Target, a DUF6152 family protein: MLRKFLIGSALVAGAIVSLAQPALAHHSFAMFDMKKNIKLKGTVRQFQWTNPHVFIELLVRDPSGKMVNWSIEAGAPNILTRQGWKRSIFTPGEQLEIELHPLRSGAPGGAIVSVRKADGTLING

Starting design, a 79-residue minibinder: QQSEEEFLEKMYNMLQEFNKMMQRYKAERKEAEEKGDVEYDEDGYPKDEDGEFDKYERRQYQKMEEEMERLEEEREQQQ

In silico complex, binder last:
């Protein structure tokens, strides 16, 4: 019965799940897993000092050696300024270790917890 | 997929070179300040004639931003 090899179409369901995850990640604060903390080492690509949220775009090399961009959300500028942040606190090319709550989807991003500079300075989000 | 990885690697390499250049600049500036080659205002900020330190820093950031934009445009054309 050659019709049996058509069962391989069950693999299509996995691709559909993958496509849905990115769309969910960018629309909801509930998308952060507040029960998980992860640490990333990476290179600042861009520091976006914007309303309603500040973002750190961080280049992170994954375990397979692939370069991945992480989008890390912080608070609003006025809140962060009261915490000692300013537009110039991070520079492109700077090496940072960032602790964050990751996205539940597994997409590369999350909500900031803290930043450690290469000189050991700790900055709380 | 391969073009996205190539884009991020080019971005990383450019940023590594930018960071090295800026670290050397900041170290040279700090050394000049420690030797007394730089005067300070009453608030503790460097006095430099015609804002030359600020102009150099601003120019280097502008060049870096232009290169980032060029890399992004290259990426989009490959989409």
């Amino acid at each position: 019965m050659l019709r049996k090899f058509l069962i391989g179409s069950a693999l299509v369901a996995g691709a559909i799940v993958s496509l849905a995850q990115p769309a969910l990640a960018h629309h909801s604060f509930a998308m952060f897993d507040m029960k998980k903390n992860i640490k990333l080492k990476g290179t600042v690509r861009q520091f976006q000092w914007t309303n309603p949220h500040v973002f750190i775009e961080l280049l992170v090399r994954d375990p397979s050696g692939k370069m991945v961009n992480w989008s890390i959300e912080a608070g609003a500028p006025n809140i962060l300024t009261r915490q000692g942040w300013k537009r110039s606190i991070f520079t492109p090319g700077e090496q940072l270790e960032i602790e964050l709550h990751p996205l539940r989807s597994g997409a590369p991003g999350g909500a900031i917890v803290s930043v450690r500079k290469a000189d050991g300075t700790l900055i709380n989000g | 997929q391969q073009s996205e990885e190539e884009f991020l690697e080019k971005m990383y390499n450019m940023l590594q070179e930018f960071n090295k250049m800026m670290q050397r600049y900041k170290a040279e500036r700090k050394e000049a300040e420690e030797k007394g080659d730089v005067e300070y205002d009453e608030d503790g900020y460097p006095k430099d004639e015609d804002g030359e330190f600020d102009k150099y820093e601003r120019r280097q950031y502008q060049k870096m931003e232009e290169e980032m934009e060029r890399l992004e445009e290259e990426r989009e054309q490959q989409q």

The site is a patch of target strands and loops. The binder's first helix lies across the target's Thr43, Arg45, Leu59, Arg61, Lys66, Met67, Pro92, Gly93 and Gln95, while its second helix reaches Arg45, Thr91 and Pro92. All structures and outcomes here are computed predictions, untested by experiment. Each round mutates the running best, initially the starting design, and is compared with it.

## Round 1: Position 11

What does mutating methionine 11 to histidine do?

Prediction: The variant underperforms in silico. In the first helix, Met11 rests against the target's Arg45 and Leu59. His11 keeps only Arg45, and the binder shifts. A polar ring may suit Leu59 less well than a flexible, nonpolar chain.

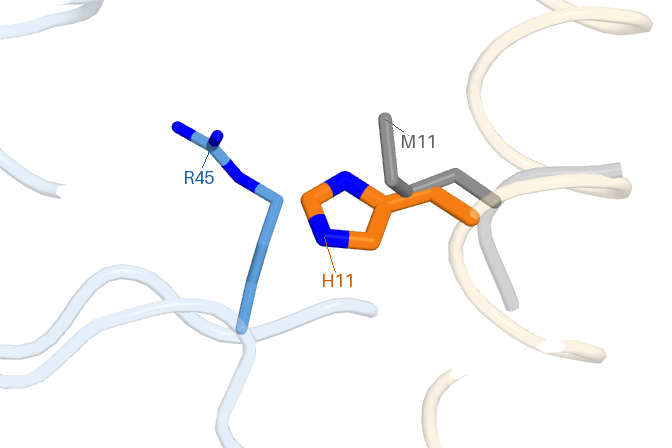
Methionine 11 to histidine beside target Arg45, with the old side chain gray, the new one orange and target residues blue. Only one of the repeated predictions is pictured each time, with dashes for its possible hydrogen bonds; the text goes by what most predictions agree on, which may be fewer bonds.

## Round 2: Position 16

How does glutamine 16 to leucine fare?

Prediction: It comes out ahead in the calculation and becomes the running best. Gln16, in the first helix, hydrogen-bonds to the target's Gln95, whereas Leu16 only grazes Thr43, Gly93 and Gln95. Binder Phe7 replaces Met11 against target Arg45. Leucine may help by stabilizing the helix or adjusting its seating, since its own contacts explain little.

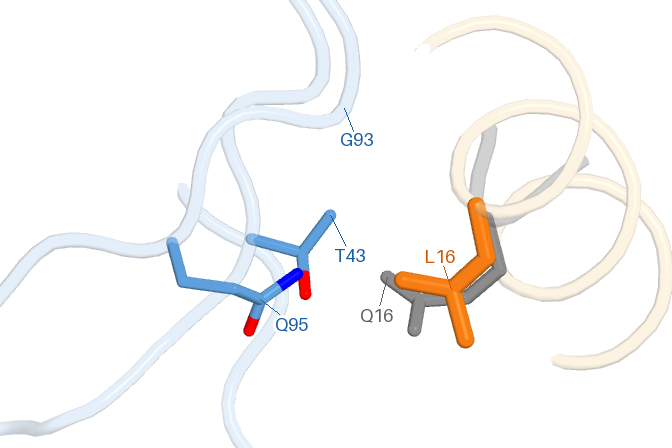
Glutamine 16 to leucine near target Thr43, Gly93 and Gln95.

## Round 3: Position 40

What follows from tyrosine 40 to phenylalanine?

Prediction: The mutation is predicted to be neutral and is not kept. Neither residue at this loop position makes lasting contact with the target, so the lost hydroxyl seems to matter little.

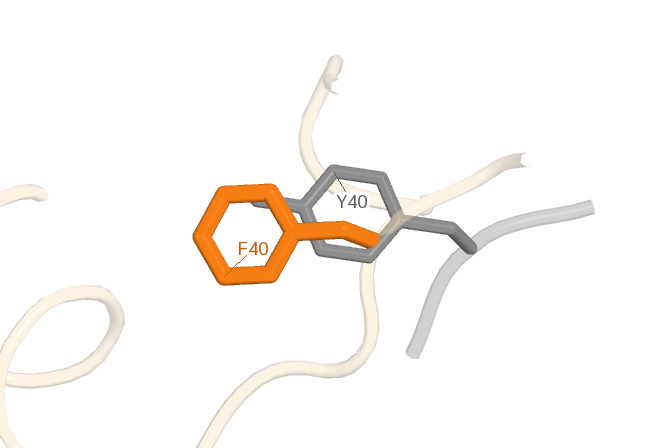
Tyrosine 40 to phenylalanine, with no target residue close enough to draw.

## Round 4: Positions 18 and 61

What happens with phenylalanine 18 to methionine and tyrosine 61 to histidine?

Prediction: The pair is strongly disfavored by the calculation. Phe18 and Tyr61, one from each binder helix, both lean on the target's Pro92, and neither replacement holds that contact. Aromatic rings stack well on proline, so losing this cover is a plausible cause, though the two mutations cannot be separated.

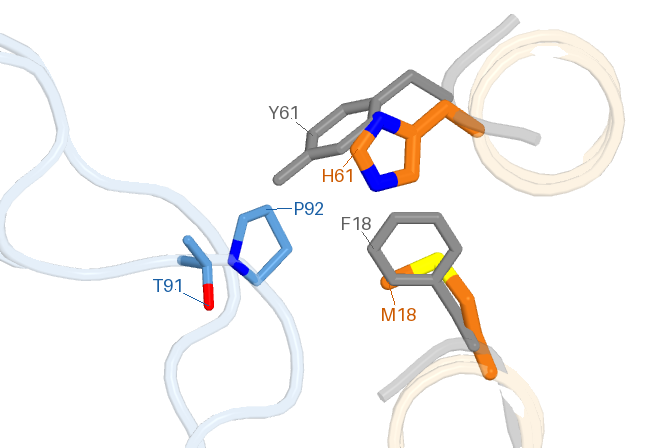
Phenylalanine 18 to methionine and tyrosine 61 to histidine near target Thr91 and Pro92.

## Round 5: Positions 8 and 11

How does the design respond to leucine 8 to valine and methionine 11 to aspartate?

Prediction: It falls far behind in silico, with no reliable placement on the target. Leu8 had covered the target's Met67, Val68 and Asn69, and Met11 its Leu59. Shortening one side chain and charging the other probably weakens this nonpolar face of the helix.

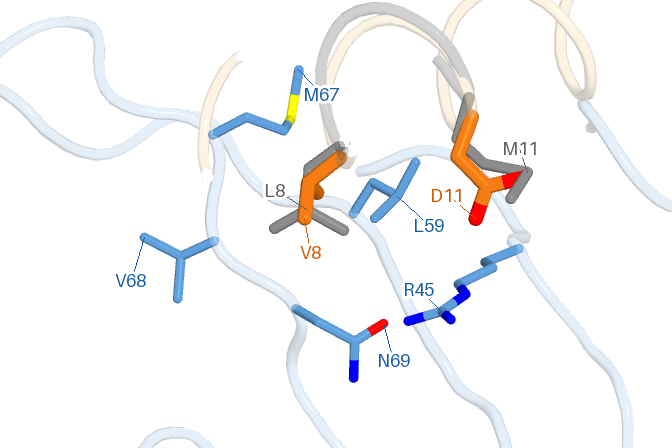
Leucine 8 to valine and methionine 11 to aspartate, overlaid on the earlier pose near target Arg45, Leu59 and Met67.

## Round 6: Positions 5 and 16

What comes of glutamate 5 to asparagine with leucine 16 to phenylalanine?

Prediction: Together they are predicted to impair binding. Glu5, early in the first helix, lies against the target's Lys66, while the shorter Asn5 only brushes Lys66 and Met67. Phe16 finds no stable contact. Binder Phe7 and Phe18 also leave target Arg45 and Pro92, so the cost may be spread out.

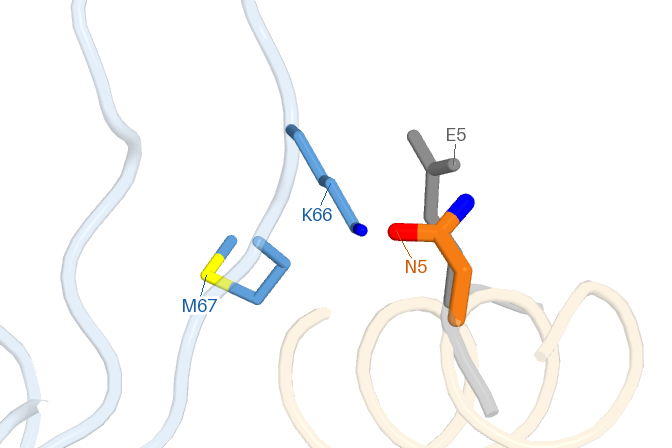
Glutamate 5 to asparagine beside target Lys66 and Met67.

## Round 7: Positions 5 and 16

And glutamate 5 to tryptophan with leucine 16 to aspartate?

Prediction: This variant comes out behind in the calculation. Trp5 still meets the target's Lys66, but Asp16 loses leucine's light contacts. The binder moves, and its Phe7 and Phe18 again disengage. Aspartate's poor fit in helices may contribute.

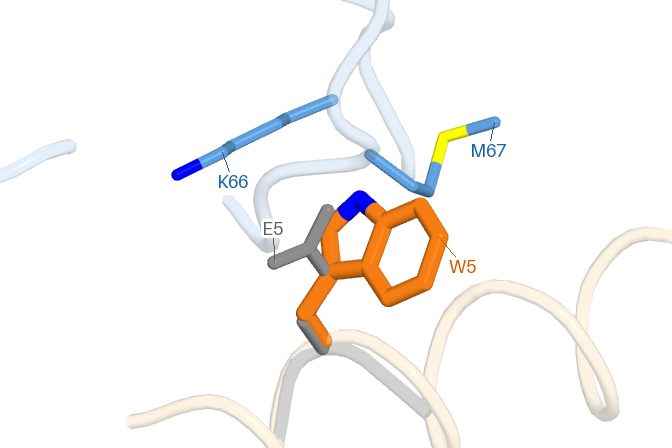
Glutamate 5 to tryptophan beside target Lys66 and Met67.

## Round 8: Positions 1 and 72

What is the effect of glutamine 1 to arginine and glutamate 72 to leucine?

Prediction: The combination is predicted to be deleterious. Terminal Gln1 had only skimmed the target's Lys66, and Arg1 stays clear. In the second helix, Leu72 gives up glutamate's salt bridge with target Arg45. That lost charge pair seems the likelier cause, but it is not tested alone.

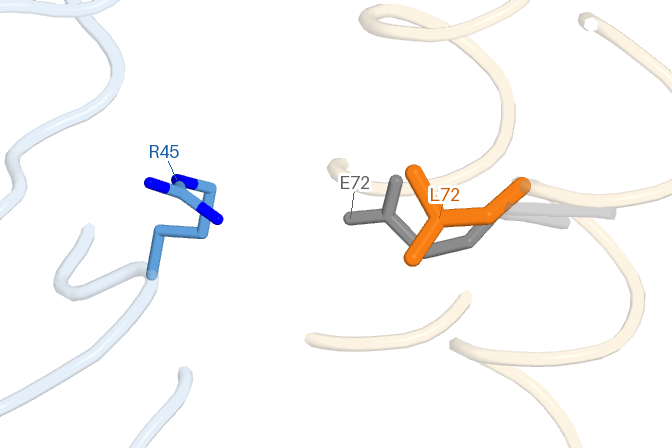
Glutamate 72 to leucine near target Arg45.

## Round 9: Positions 5 and 19

Where do glutamate 5 to arginine and asparagine 19 to glutamine lead?

Prediction: The calculation disfavors them. Arg5 keeps the contact with the target's Lys66 but brings two positive charges together, which may be costly. In the first helix, Gln19 sits against target Gly93 as Asn19 did, while binder Phe18 slips off Pro92.

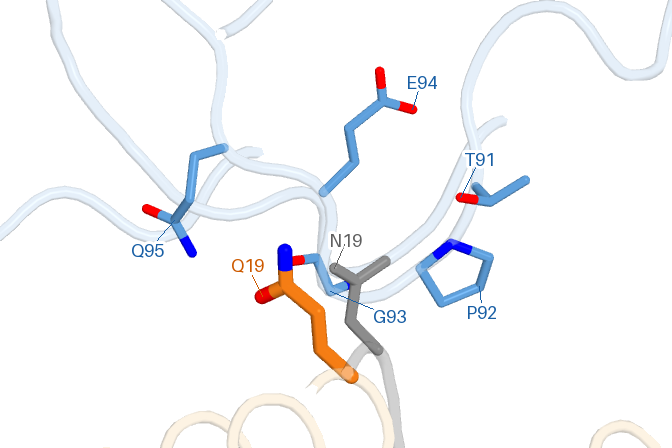
Asparagine 19 to glutamine beside target residues Thr91 to Gln95.

## Round 10: Positions 19 and 75

What about asparagine 19 to methionine and arginine 75 to asparagine?

Prediction: The design underperforms in silico. Met19 still touches the target's Gly93, and Asn75, in the second helix, removes a positive charge near target Arg45. That sounds helpful, yet the binder shifts, taking its Leu15 off Arg45 and its Phe18 off Pro92. These losses may outweigh any relief from repulsion.

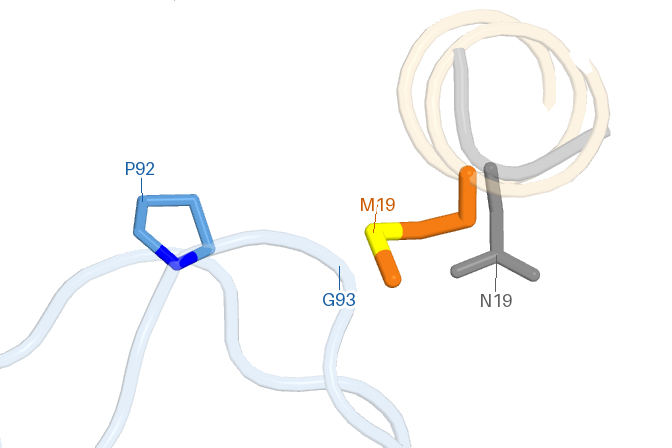
Asparagine 19 to methionine beside target Pro92 and Gly93.

## Round 11: Position 16

What does leucine 16 to serine do?

Prediction: It is predicted to weaken binding. Ser16 lacks leucine's glancing contacts with the target's Thr43, Gly93 and Gln95, and binder Phe7 and Phe18 lose their partners. This single mutation suggests that Leu16 helps seat the whole helix despite touching so little.

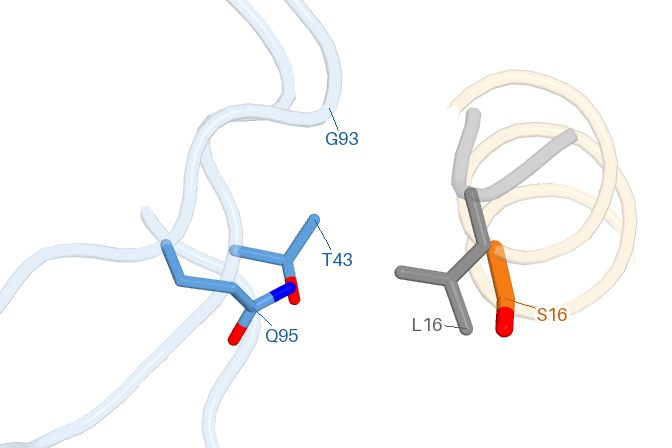
Leucine 16 to serine near target Thr43, Gly93 and Gln95.

## Round 12: Positions 9 and 15

How do glutamate 9 to arginine and leucine 15 to lysine fare?

Prediction: They are heavily disfavored by the calculation, which finds no convincing bound arrangement. In the first helix, Glu9 had formed a salt bridge with the target's Arg61, and Leu15 had nestled against its Arg45 and Pro92. Each mutation would put a positive charge near a target arginine, so repulsion is a likely explanation.

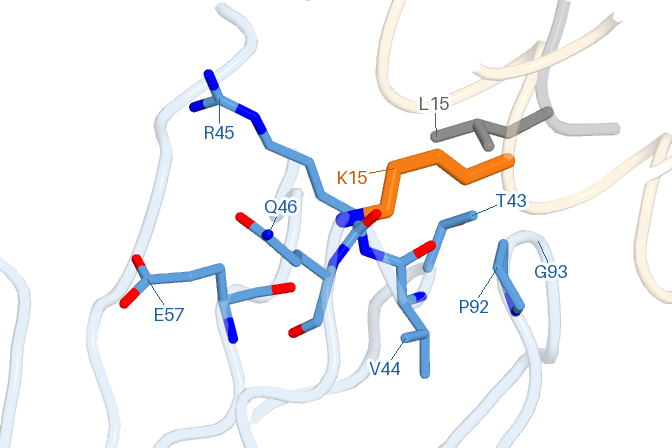
Leucine 15 to lysine, overlaid on the earlier pose near target Thr43, Arg45 and Pro92.

## Round 13: Positions 11 and 16

What results from methionine 11 to aspartate with leucine 16 to tyrosine?

Prediction: The pair comes out behind in silico. Asp11 trades methionine's contact with the target's Leu59 for a salt bridge to Arg45, which binder Phe7 leaves. Tyr16 makes no lasting contact. Unlike in round 5, the binder still settles on the target, so Asp11 does not always prevent docking.

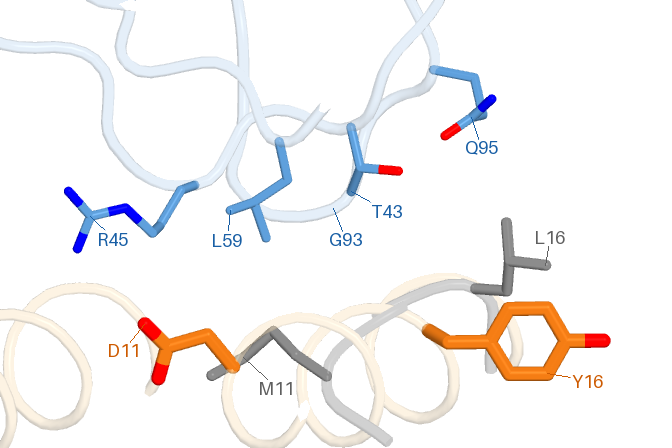
Methionine 11 to aspartate and leucine 16 to tyrosine near target Thr43, Arg45, Leu59, Gly93 and Gln95.

## Round 14: Position 15

What happens with leucine 15 to glutamine?

Prediction: The mutation is predicted to be deleterious. Gln15 keeps the target's Pro92, adds Gly93 and hydrogen-bonds to the backbone of Arg45 in place of leucine's packing. Meanwhile binder Phe7, Met11 and Phe18 lose their former contacts. The new bond apparently cannot repay the disturbed nonpolar fit.

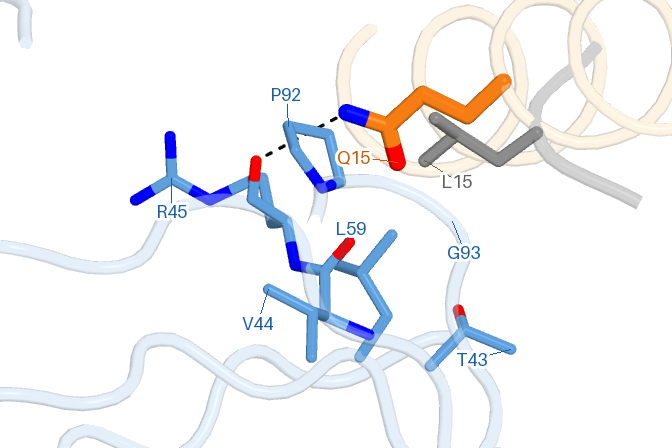
Leucine 15 to glutamine among target Thr43, Arg45, Leu59, Pro92 and Gly93.

## Round 15: Positions 5 and 7

What follows from glutamate 5 to tryptophan and phenylalanine 7 to aspartate?

Prediction: The variant underperforms badly in silico. Trp5 leaves the target's Lys66 and merely grazes Met67, while Asp7 fails to engage Arg45 despite its opposite charge. Trp5 also appears in the milder setback of round 7, which points tentatively to the loss of the Phe7 ring.

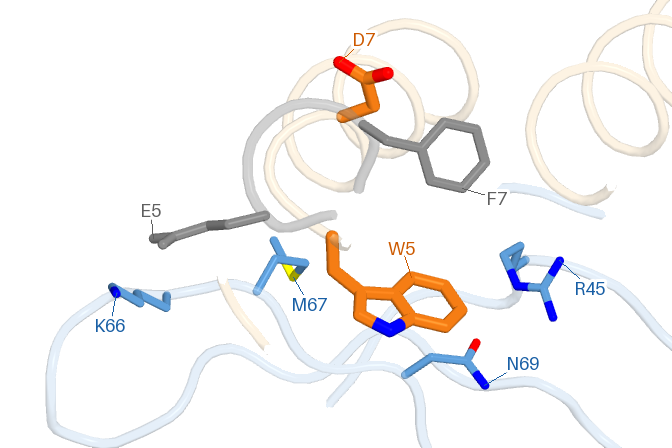
Glutamate 5 to tryptophan and phenylalanine 7 to aspartate near target Arg45, Lys66, Met67 and Asn69.

## Round 16: Positions 5 and 44

How does the design take glutamate 5 to glutamine and glycine 44 to aspartate?

Prediction: Binding is predicted to improve, and both mutations enter the running best. Gln5 keeps the target's Lys66, adds Met67 and hydrogen-bonds to the Met67 backbone, as its amide can do where a carboxylate cannot donate. Binder loop position 44 stays off the target, although binder Glu52 gains a hydrogen bond to target Ser88. Either mutation could be responsible.

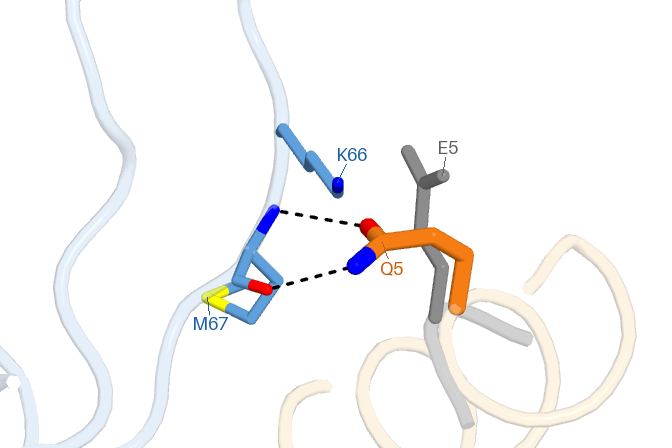
Glutamate 5 to glutamine beside target Lys66 and Met67.

## Round 17: Positions 8 and 15

What comes of leucine 8 to asparagine with leucine 15 to phenylalanine?

Prediction: The pair lands far behind in the calculation. Asn8 keeps the target's Met67, bonds to its backbone and reaches Leu59. Phe15 spreads from Arg45 and Pro92 onto Thr43, Leu59 and Gly93. However, the binder shifts, pulling its Tyr12 off Thr43 and its Phe18 and Asn19 off Pro92. The new contacts may come at the expense of a better overall fit.

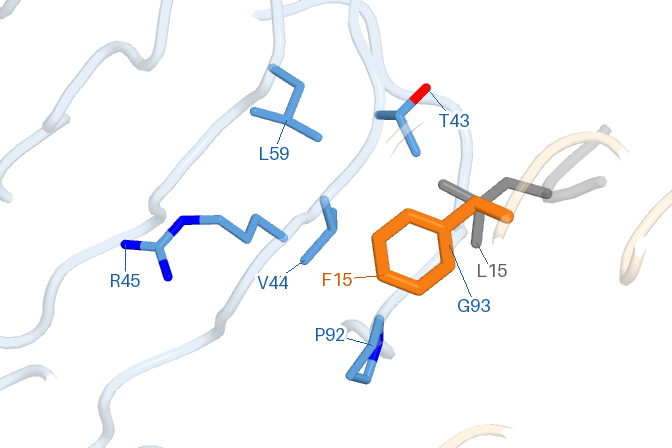
Leucine 15 to phenylalanine among target Thr43, Arg45, Leu59, Pro92 and Gly93.

## Round 18: Positions 26 and 45

What is the effect of lysine 26 to arginine and tyrosine 45 to glutamate?

Prediction: The calculation favors the pair, which joins the running best. Further along the first helix, Arg26 hydrogen-bonds to the target's Thr91, where Lys26 had no stable contact. Arginine's longer reach may account for this. Binder loop position 45 touches the target neither before nor after, but its contribution cannot be excluded.

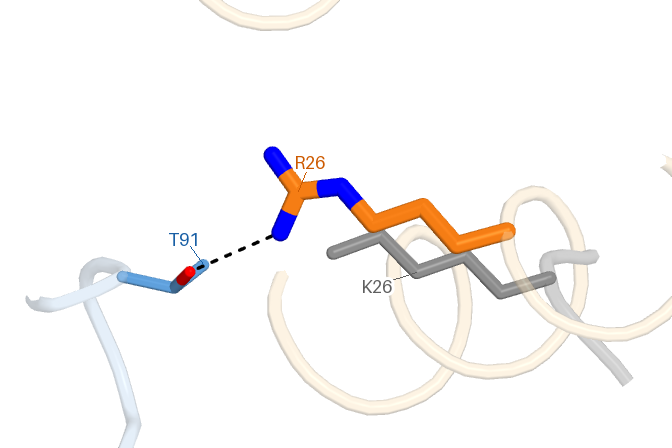
Lysine 26 to arginine beside target Thr91.

## Round 19: Positions 40 and 58

What about tyrosine 40 to phenylalanine with arginine 58 to leucine?

Prediction: The variant is disfavored in silico. Neither position holds a target contact before or after, yet the binder shifts, and its Phe18, Asn19 and Arg26 lose their hold on target Pro92 and Thr91. Phe40 alone was neutral in an earlier background, hinting at an indirect effect of Leu58 in the second helix.

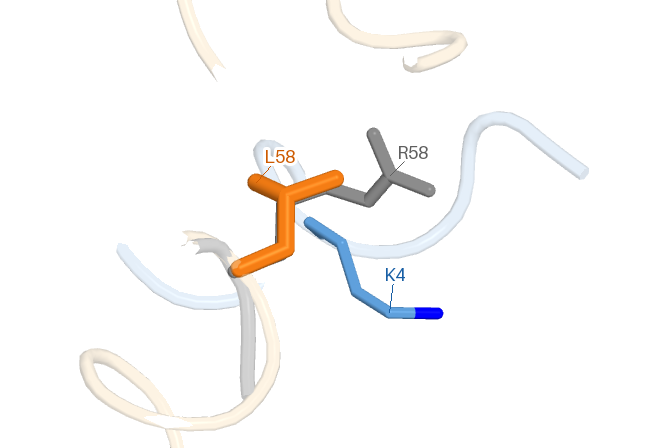
Arginine 58 to leucine, with target Lys4 drawn.

## What the predictions favor

The overall best is the round 18 design, which comes out far ahead of the start in the prediction and has a confidently modelled interface. It carries glutamate 5 to glutamine, glutamine 16 to leucine, lysine 26 to arginine, glycine 44 to aspartate and tyrosine 45 to glutamate.

Final design: QQSEQEFLEKMYNMLLEFNKMMQRYRAERKEAEEKGDVEYDEDDEPKDEDGEFDKYERRQYQKMEEEMERLEEEREQQQ

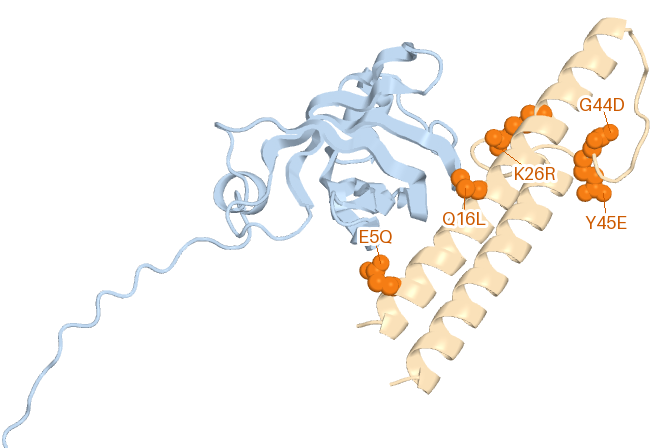
The final complex, with the target pale blue, the binder pale orange and side chains that differ from the start shown as orange spheres.

The predictions favor nonpolar and aromatic side chains at the center of the interface. Binder Phe7 and Leu15 cover the target's Arg45, Leu8 and Tyr12 cover its Met67, and Leu15, Phe18, Tyr61 and Met64 surround its Pro92. Leucine is the preferred residue among those tried at binder position 16.

Around this center, the favored design places polar partners. Binder Gln5 and Asn19 bond to the backbone of target Met67 and Pro92, Arg26 to Thr91, and Glu52 to Ser88. Binder Glu9 and Asp50 pair with target Arg61 and Arg87, and binder Phe53 lies against Arg87 and Ser88.

The predictions argue against placing positive charges beside the target's Arg45, Arg61 or Lys66, removing the aromatic rings, or making binder positions 8 and 15 polar, though much of this evidence comes from paired mutations. They also discourage gaining a local hydrogen bond or salt bridge at the cost of the surrounding packing.